Nanobody design against a chemotaxis protein from Azospirillum

Target sequence: MAATASATRYVIFSVSGRTLALPADSVRRFLPLPQLDRPPAAPAVVAGLFRYQGRAVPVLRLDLLFGFDAATPELYAPLFLTDWDNRPLALLADRVFNILPIPDAERTAADPGLTFNGCAVATIPHGGPHDGGTATVIDPSRLLTEAEGRLLAAFQAMADERLARLGAPEPAGDPAGHPAEGAAEAAR

Starting nanobody, numbered sequentially like the target: EVQLVESGGGLVQPGGSLRLSCAASGGTLSTSGAGWFRQAPGKEREFVAAIRYVLGTTAYADSVKGRFTISADNSKNTAYLQMNSLKPEDTAVYYCAKFRGIRWSDWGQGTLVTVSS

Predicted structure:
């Protein structure tokens, strides 16, 4: 029964009361929101940056990117460390609900012409009551247009240069902490 | 909910220009993004242009790049589509939409653009 045996794992999460999902394999790490450095002239959609493995990693506010009602991020709100065009990028969400397999047959493909940059690729039947029982699947590689990615990369490069020149503050938290599990990649 | 009203359509000769306007009421246009779509008779609605306000960026369908320009005026709660070098294939009903969350929503009623000799 090949159609029912094929499944994809999704991270199911919320932003501003809406249920979204990411393919779990698109997330390299889950991190709690650290203390961020927000230099002058950062784009509004950038909550700040933190140092991770020698790089300044920008944190995108998905609420602002999608034009939802903005809210102050909660202490320790979840970050999804992912990539855009081979550059590290962290996505800030409100809450993670679950990580679970969804049969591919239950995935309804989206029309890419009806979403910005084709970033909403499907729906799956695991939304909360606020979303009519469906979650919208986001492809992190399509969150930004090419021009937007270049803008963010230029900001990141300037932030790395500023950090090198000024000895920028490291996140005080937990990059140095050993995870309880002892895994070298588990930062939280 | 946001209500969108398009205007500025009409009959124009090939090579001519038109400027479409999309006025918003009942909410702000500029908190996320705005876009233009078009639908020719017997065809599916297709993407034309978009502005994502939070990043100040624009996107265009390949068929209109270099000829059309999207812009917005926050003080008037209005988005614009400047259409230059119009071709008969640009003939369509043009719809404005607001980018709400991840999807285009809050569609206007449309304004007809006819490009013919």
């Amino acid at each position: 029964m090949a159609a029912t045996a094929s499944a994809t794992r999704y991270v199911i999460f919320s932003v501003s009361g809406r249920t979204l999902a990411l393919p779990a394999d698109s997330v390299r790490r889950f991190l709690p929101l650290p203390q961020l450095d927000r230099p002058p002239a950062a784009p509004a959609v950038v909550a700040g940056l933190f140092r991770y493995q020698g790089r300044a990693v920008p944190v995108l506010r998905l609420d602002l990117l999608f034009g939802f009602d903005a809210a102050t991020p909660e202490l320790y709100a979840p970050l999804f460390l992912t990539d855009w065009d081979n550059r590290p990028l962290a996505l800030l969400a409100d809450r993670v609900f679950n990580i679970l397999p969804i049969p591919d047959a239950e995935r309804t493909a989206a029309d890419p012409g009806l979403t910005f940059n084709g970033c909403a690729v499907a729906t799956i039947p695991h939304g909360g009551p606020h979303d009519g029982g469906t979650a919208t699947v986001i492809d992190p590689s399509r969150l930004l247009t090419e021009a937007e990615g270049r803008l963010l990369a230029a900001f990141q490069a300037m932030a790395d240069e500023r950090l090198a020149r000024l000895g920028a503050p490291e996140p005080a938290g937990d990059p140095a902490g050993h995870p309880a599990e002892g895994a070298a990649e588990a930062a939280r | 909910e946001v209500q969108l009203v398009e205007s500025g359509g009409g009959l124009v000769q090939p090579g001519g220009s038109l400027r479409l306007s999309c006025a918003a009421s009942g909410g702000t246009l500029s908190t996320s993004g705005a876009g233009w779509f078009r639908q020719a008779p017997g065809k599916e609605r297709e993407f034309v242009a978009a502005i994502r306000y939070v990043l100040g960026t624009t996107a265009y369908a390949d068929s209109v790049k270099g000829r059309f320009t999207i812009s917005a005026d926050n003080s008037k709660n209005t988005a614009y589509l400047q259409m230059n070098s119009l071709k008969p294939e640009d003939t369509a009903v043009y719809y404005c939409a607001k980018f709400r969350g991840i999807r285009w929503s809050d569609w206007g009623q449309g304004t007809l653009v006819t490009v013919s000799s």

All structures and binding outcomes here are computed predictions, and none comes from an assay.

Q: Do S32A and R100K together leave the starting binder's affinity intact?

A: Yes, predicted affinity is about the same. Binder S32 in CDR1 only grazes target F66 and G67, as does the alanine. In CDR3, R100 brushes target F66, while the lysine makes no lasting contact. Binder I102 slips off target L20 at no evident cost. The starting design remains the incumbent, the best so far.

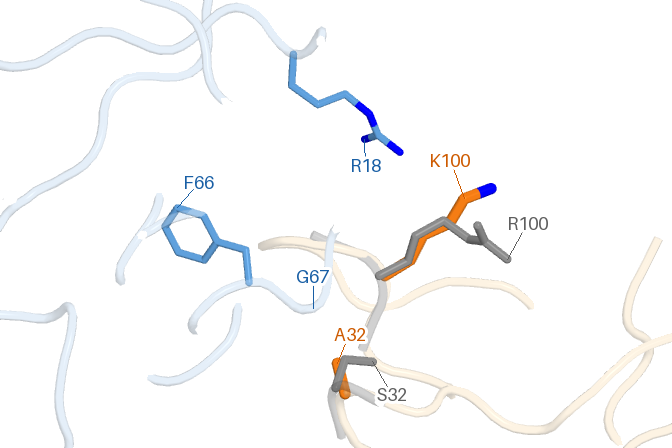
S32A and R100K near target R18, F66 and G67, with old side chains gray, new ones orange and target residues blue. Dashes in these pictures mark polar contacts in a single prediction; the discussion ignores those that don't recur across predictions.

Q: Is the mutant with V54Q, R100H, G101D and I102E expected to keep, gain or lose binding?

A: It is likely to lose binding, and has no reliable pose. Binder V54 and R100 touch the target only lightly, but G101 forms a backbone hydrogen bond with target F66, and I102 rests against target L20, F66, A120, T136 and I138. A charge probably suits that largely hydrophobic patch poorly, though any of the replacements could contribute.

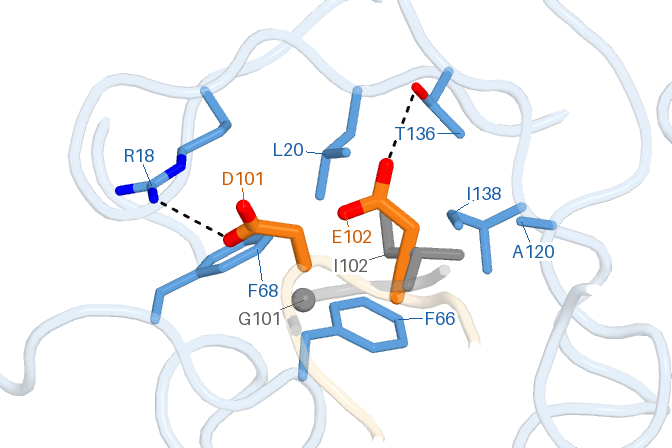
I102E and G101D with target R18, L20, F66, F68, A120, T136 and I138.

Q: How do S32N, R52K, R100S and R103D rate as a modification to binding?

A: Harmful, most likely, and the model cannot place the mutant with confidence. Binder positions 32, 100 and 103 are peripheral, so suspicion falls on R52 in CDR2. It lies against target L65 and F116, hydrogen bonds to the L143 backbone and forms a salt bridge with E148. Lysine keeps the charge but lacks the branched guanidinium group that may serve both polar partners.

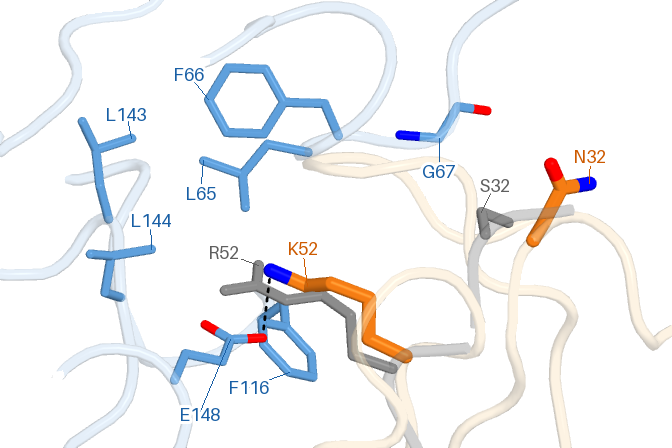
R52K and S32N with target L65, F66, G67, F116, L143, L144 and E148.

Q: In which direction does binding move with F99M, G101K, I102R and R103P?

A: Steeply downward in the prediction, with no trustworthy pose. The mutant removes the binder F99 ring that meets target F66 and F116, puts positive charges at 101 and 102 beside hydrophobic surface, and constrains the CDR3 backbone with proline. These effects cannot be separated.

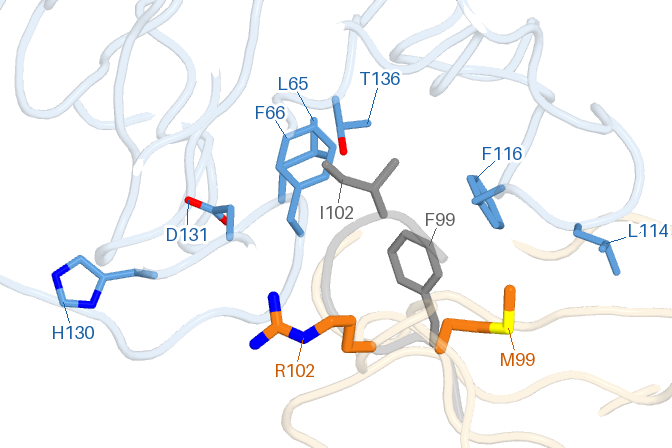
I102R and F99M laid onto the earlier design's pose, with target L65, F66, L114, F116, H130, D131 and T136.

Q: After T57N, does the binder attach better than before?

A: No, it is predicted to attach far less well, and no convincing pose remains. Binder T57 in CDR2 both hydrogen bonds to target E148 and packs against it. Asparagine can also donate a hydrogen bond, so this single replacement suggests that threonine's shape and the placement of its hydroxyl matter more than polarity alone.

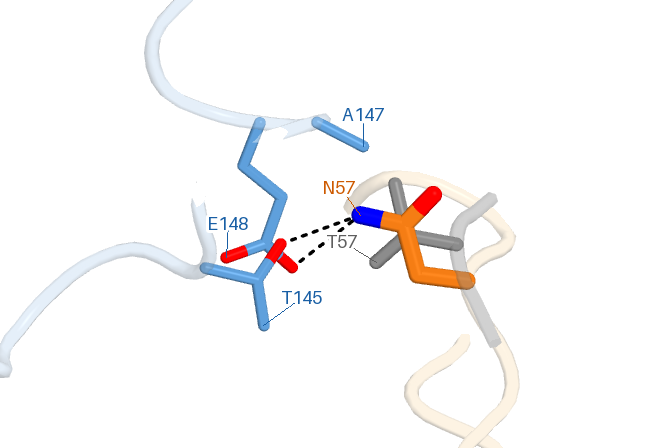
T57N with target T145, A147 and E148.

Q: Is the version with R52S and I102V a better binder than the incumbent?

A: No, it is predicted to be much poorer, and its position on the target is uncertain. Serine is uncharged and too short to reproduce binder R52's links to target L143 and E148, while valine offers less surface to the patch around target F66 and I138. Either shortening could be responsible.

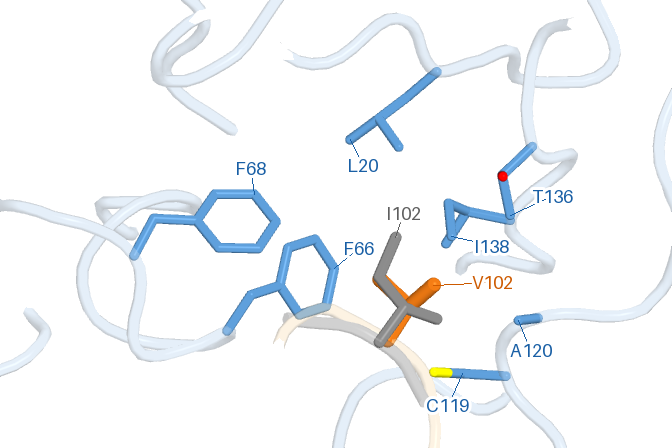
I102V with target L20, F66, F68, C119, A120, T136 and I138.

Q: Do L55R and G101I leave affinity intact?

A: No, predicted affinity drops sharply, and no dependable pose emerges. Binder L55 in CDR2 leans on target V45 and E148. Arginine might seem a good partner for the glutamate, but it also brings charge next to the valine. Alternatively, a branched isoleucine at 101 may distort the backbone that bonds to target F66.

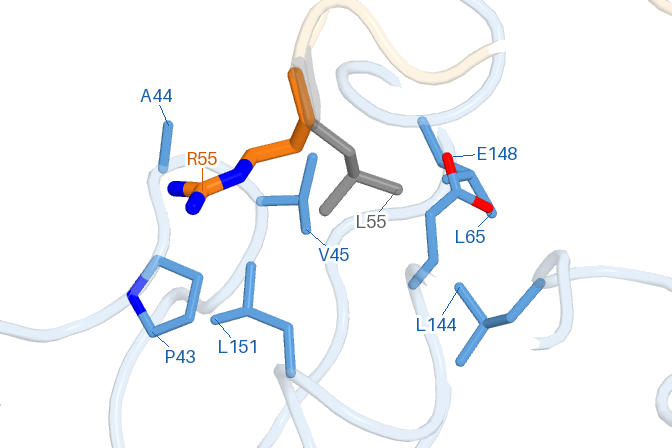
L55R with target P43, A44, V45, L65, L144, E148 and L151.

Q: Should the mutant with T57I and G101I keep, gain or lose binding?

A: It is likely to lose a great deal, and cannot be placed reliably. Isoleucine keeps the branching of binder T57 but has no hydroxyl for target E148. G101I also appears in the previous mutant, so the blame cannot be assigned to position 57 alone.

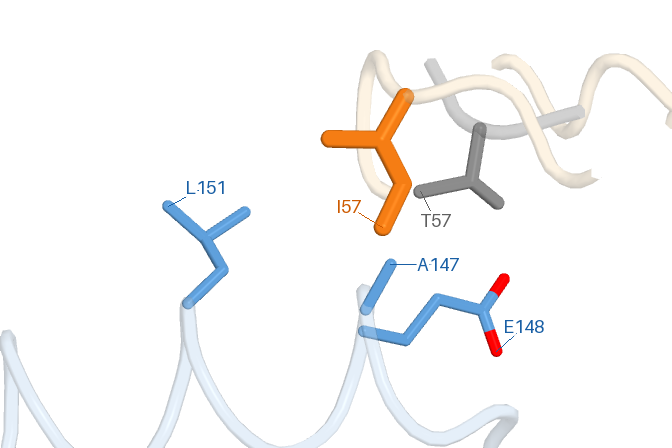
T57I with target A147, E148 and L151.

Q: How do R100K and G101N rate as a modification to binding?

A: Strongly beneficial, most likely. Binder N101 keeps the backbone hydrogen bond to target F66, adds one to G67 and settles against F68. Binder I102 gains a backbone bond to target F66 while leaving L20, and binder V54 now packs against target V45.

K100 only skims the target, and R100K brought no predicted gain alongside S32A, so G101N is the probable cause. Asparagine tolerates many of the backbone shapes that glycine adopts, and may preserve the loop's turn while adding a side chain. Both replacements are carried forward in the new incumbent.

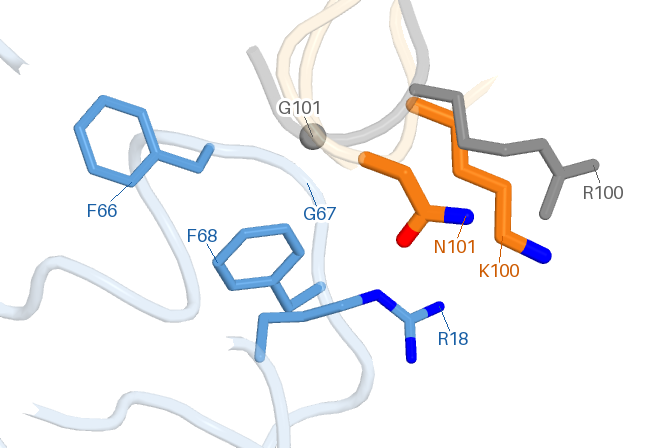
G101N and R100K with target R18, F66, G67 and F68.

Q: Which way does binding move with S32V, R52H, V54L and I102T?

A: Far downward, by prediction, with no credible pose. Histidine is shorter than binder R52 and mostly neutral, a poor substitute opposite target E148. Threonine at 102 brings a hydroxyl toward target F66 and I138. Extra bulk at binder 32 and 54, both near target L64, may also contribute.

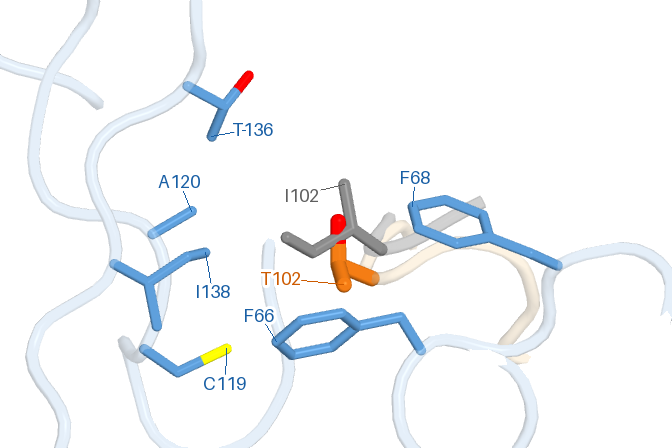
I102T laid onto the earlier design's pose, with target F66, F68, C119, A120, T136 and I138.

Q: After A59T and R103P, does the binder attach better?

A: No, it is expected to attach much less well. Binder position 59 in CDR2 trades target F116 for T145, while binder P103 and W107 come to rest on target L114. However, binder N101 loses its backbone bonds to target F66 and G67 and its contact with F68. Proline may reshape CDR3 and pull N101 away, although A59T could share the blame.

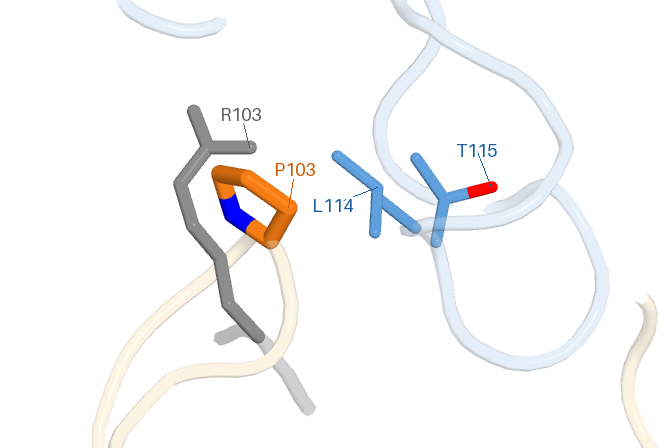
R103P with target L114 and T115.

Q: Is the version with S32A, F99Y, I102L and R103Q a better binder than the incumbent?

A: Yes, it is predicted to be the better binder. Binder Y99 keeps the ring contacts with target F66 and F116, adds T115 and hydrogen bonds to the F116 backbone, presumably through its new hydroxyl. Binder L102 retains target F66 and I138 and also reaches F68, T115 and T136, suggesting that leucine's shape suits this patch. Binder A32 and Q103 stay at the fringe. No replacement can be credited alone, and all pass into the new incumbent.

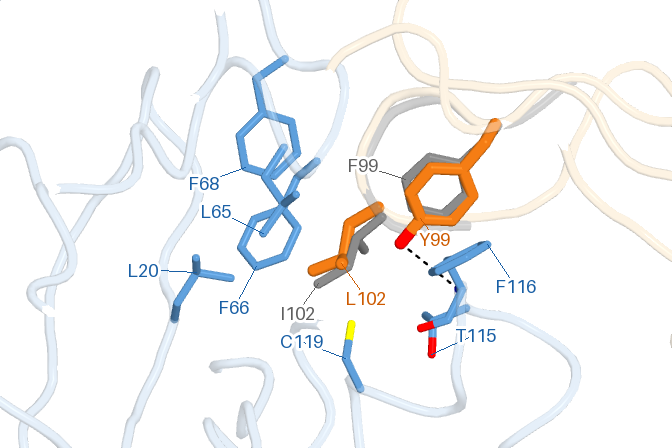
I102L and F99Y with target L20, L65, F66, F68, T115, F116 and C119.

Q: Does G33A leave affinity intact?

A: Predicted affinity actually increases. Binder G33 in CDR1 has no persistent contact, whereas alanine's methyl group sits against target F116, probably filling a small gap beside the ring. Binder V54 also gains a backbone hydrogen bond to target A44. This gain belongs to a single replacement, and the mutant becomes the incumbent.

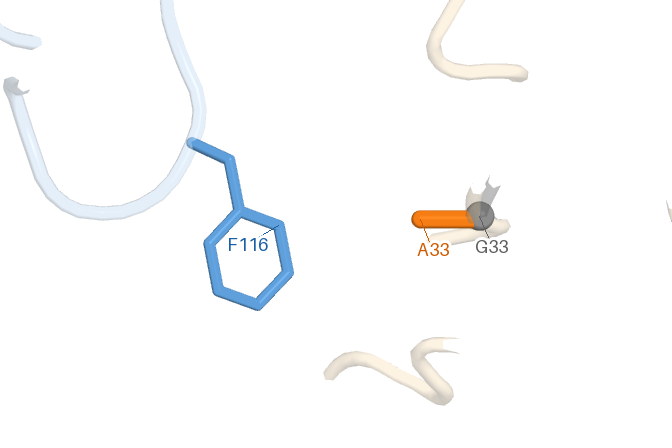
G33A with target F116.

Q: Is the mutant with R52P and W104F expected to keep, gain or lose binding?

A: It is likely to lose heavily, and the model settles on no clear pose. Proline can supply neither of binder R52's polar links to target L143 and E148. Phenylalanine also shrinks the ring of binder W104 in CDR3, which covers target L114, T115 and F116 while its backbone bonds to L114.

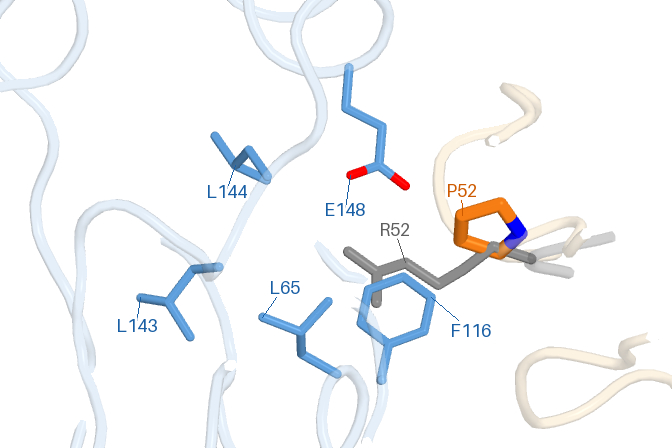
R52P with target L65, F116, L143, L144 and E148.

Q: How do V54L, L55F, K100S and W104F rate as a modification to binding?

A: Harmful, most likely. Binder F55 keeps target P43, V45 and E148 and adds L65, L144, L151 and L152. However, binder L54 trades packing on target V45 and L65 for A44, F104 keeps its backbone bond but no longer covers target L114, and binder L102 loses target T115. S100 remains marginal. Wider contact at 55 apparently does not offset the poorer fit elsewhere. Since W104F retains a pose here, R52P is the likelier reason the previous mutant has none.

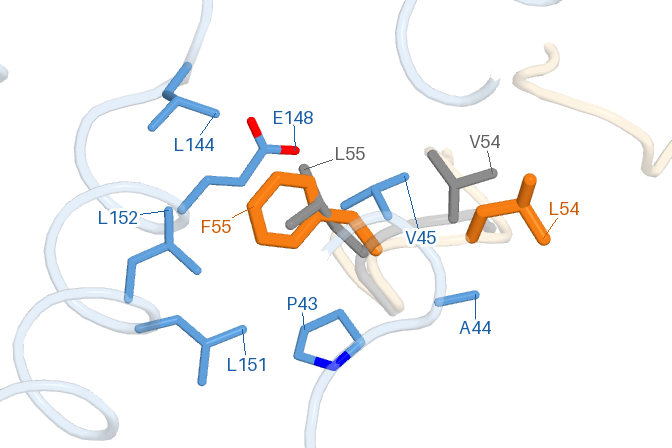
L55F and V54L with target P43, A44, V45, L144, E148, L151 and L152.

Q: In which direction does binding move with L102Q and Q103L?

A: Downward: predicted binding deteriorates. Binder Q102 holds on to target F66 and F68 but gives up T115, T136 and I138. Binder L103 now packs against target L114, and binder R52 against target E148. Moving the leucine one place along seems a poor trade, probably because the patch facing 102 prefers a nonpolar side chain.

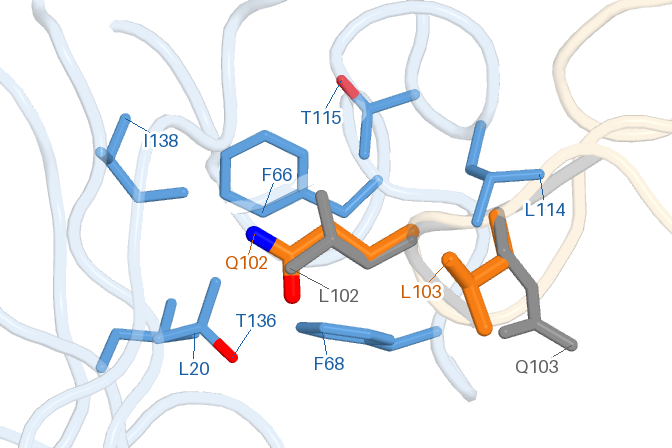
L102Q and Q103L with target L20, F66, F68, L114, T115, T136 and I138.

Q: After A33G and L102F, does the binder attach better?

A: No, it is predicted to attach far less well. Binder F102 keeps leucine's contacts and adds target R18, L20, C119 and A120. Yet G33 no longer reaches target F116, binder V54 loses its backbone bonds to target A44 and V45, and binder W104 loses its packing on target L114. Reversing G33A plausibly explains part of the loss, and the larger ring may also shift the binder.

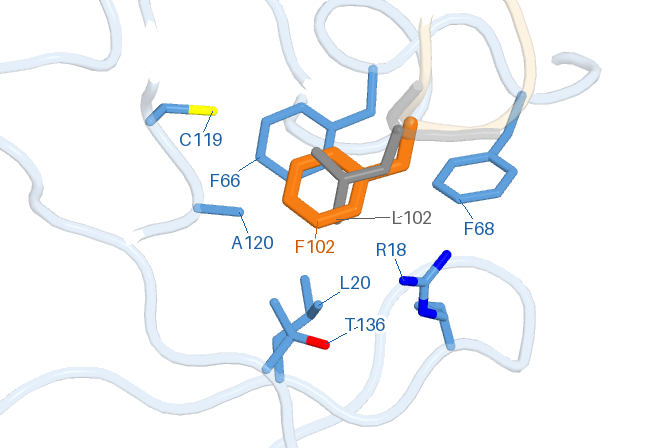
L102F with target R18, L20, F66, F68, C119, A120 and T136.

The best design overall is the incumbent formed by G33A. It carries S32A, G33A, F99Y, R100K, G101N, I102L and R103Q, has a confidently modelled interface, and is predicted to bind far better than the start.

Final sequence: EVQLVESGGGLVQPGGSLRLSCAASGGTLSTAAAGWFRQAPGKEREFVAAIRYVLGTTAYADSVKGRFTISADNSKNTAYLQMNSLKPEDTAVYYCAKYKNLQWSDWGQGTLVTVSS

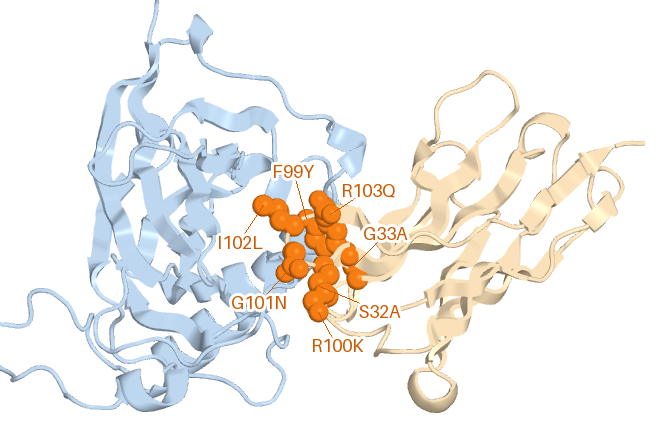
The whole final complex, with the target pale blue, the binder pale orange and side chains that differ from the start as orange spheres.

The predictions favor a binder that surrounds target F116 with small alanines at 33 and 50, tyrosine at 99, tryptophan at 104 and arginine at 52. R52 also links to target L143 and E148, and T57 supplies a hydroxyl for E148. Nonpolar V54 and L55 cover target V45, with V54 adding backbone bonds. In CDR3, the favored residues are asparagine at 101, which bonds to the backbone of target F66 and G67 and, in the final model, to R18, and leucine at 102 for the patch around target F66, F68 and I138. Binder positions 32, 100 and 103 contribute little direct contact.

The predictions disfavor asparagine at 57 and glycine at 33. On the weaker evidence of combined replacements, they also argue against replacing R52, shrinking W104, putting polar or charged residues at 102, or placing proline at 103. Extra contacts from a larger side chain bring no predicted gain in mutants that give up backbone bonds or packing elsewhere.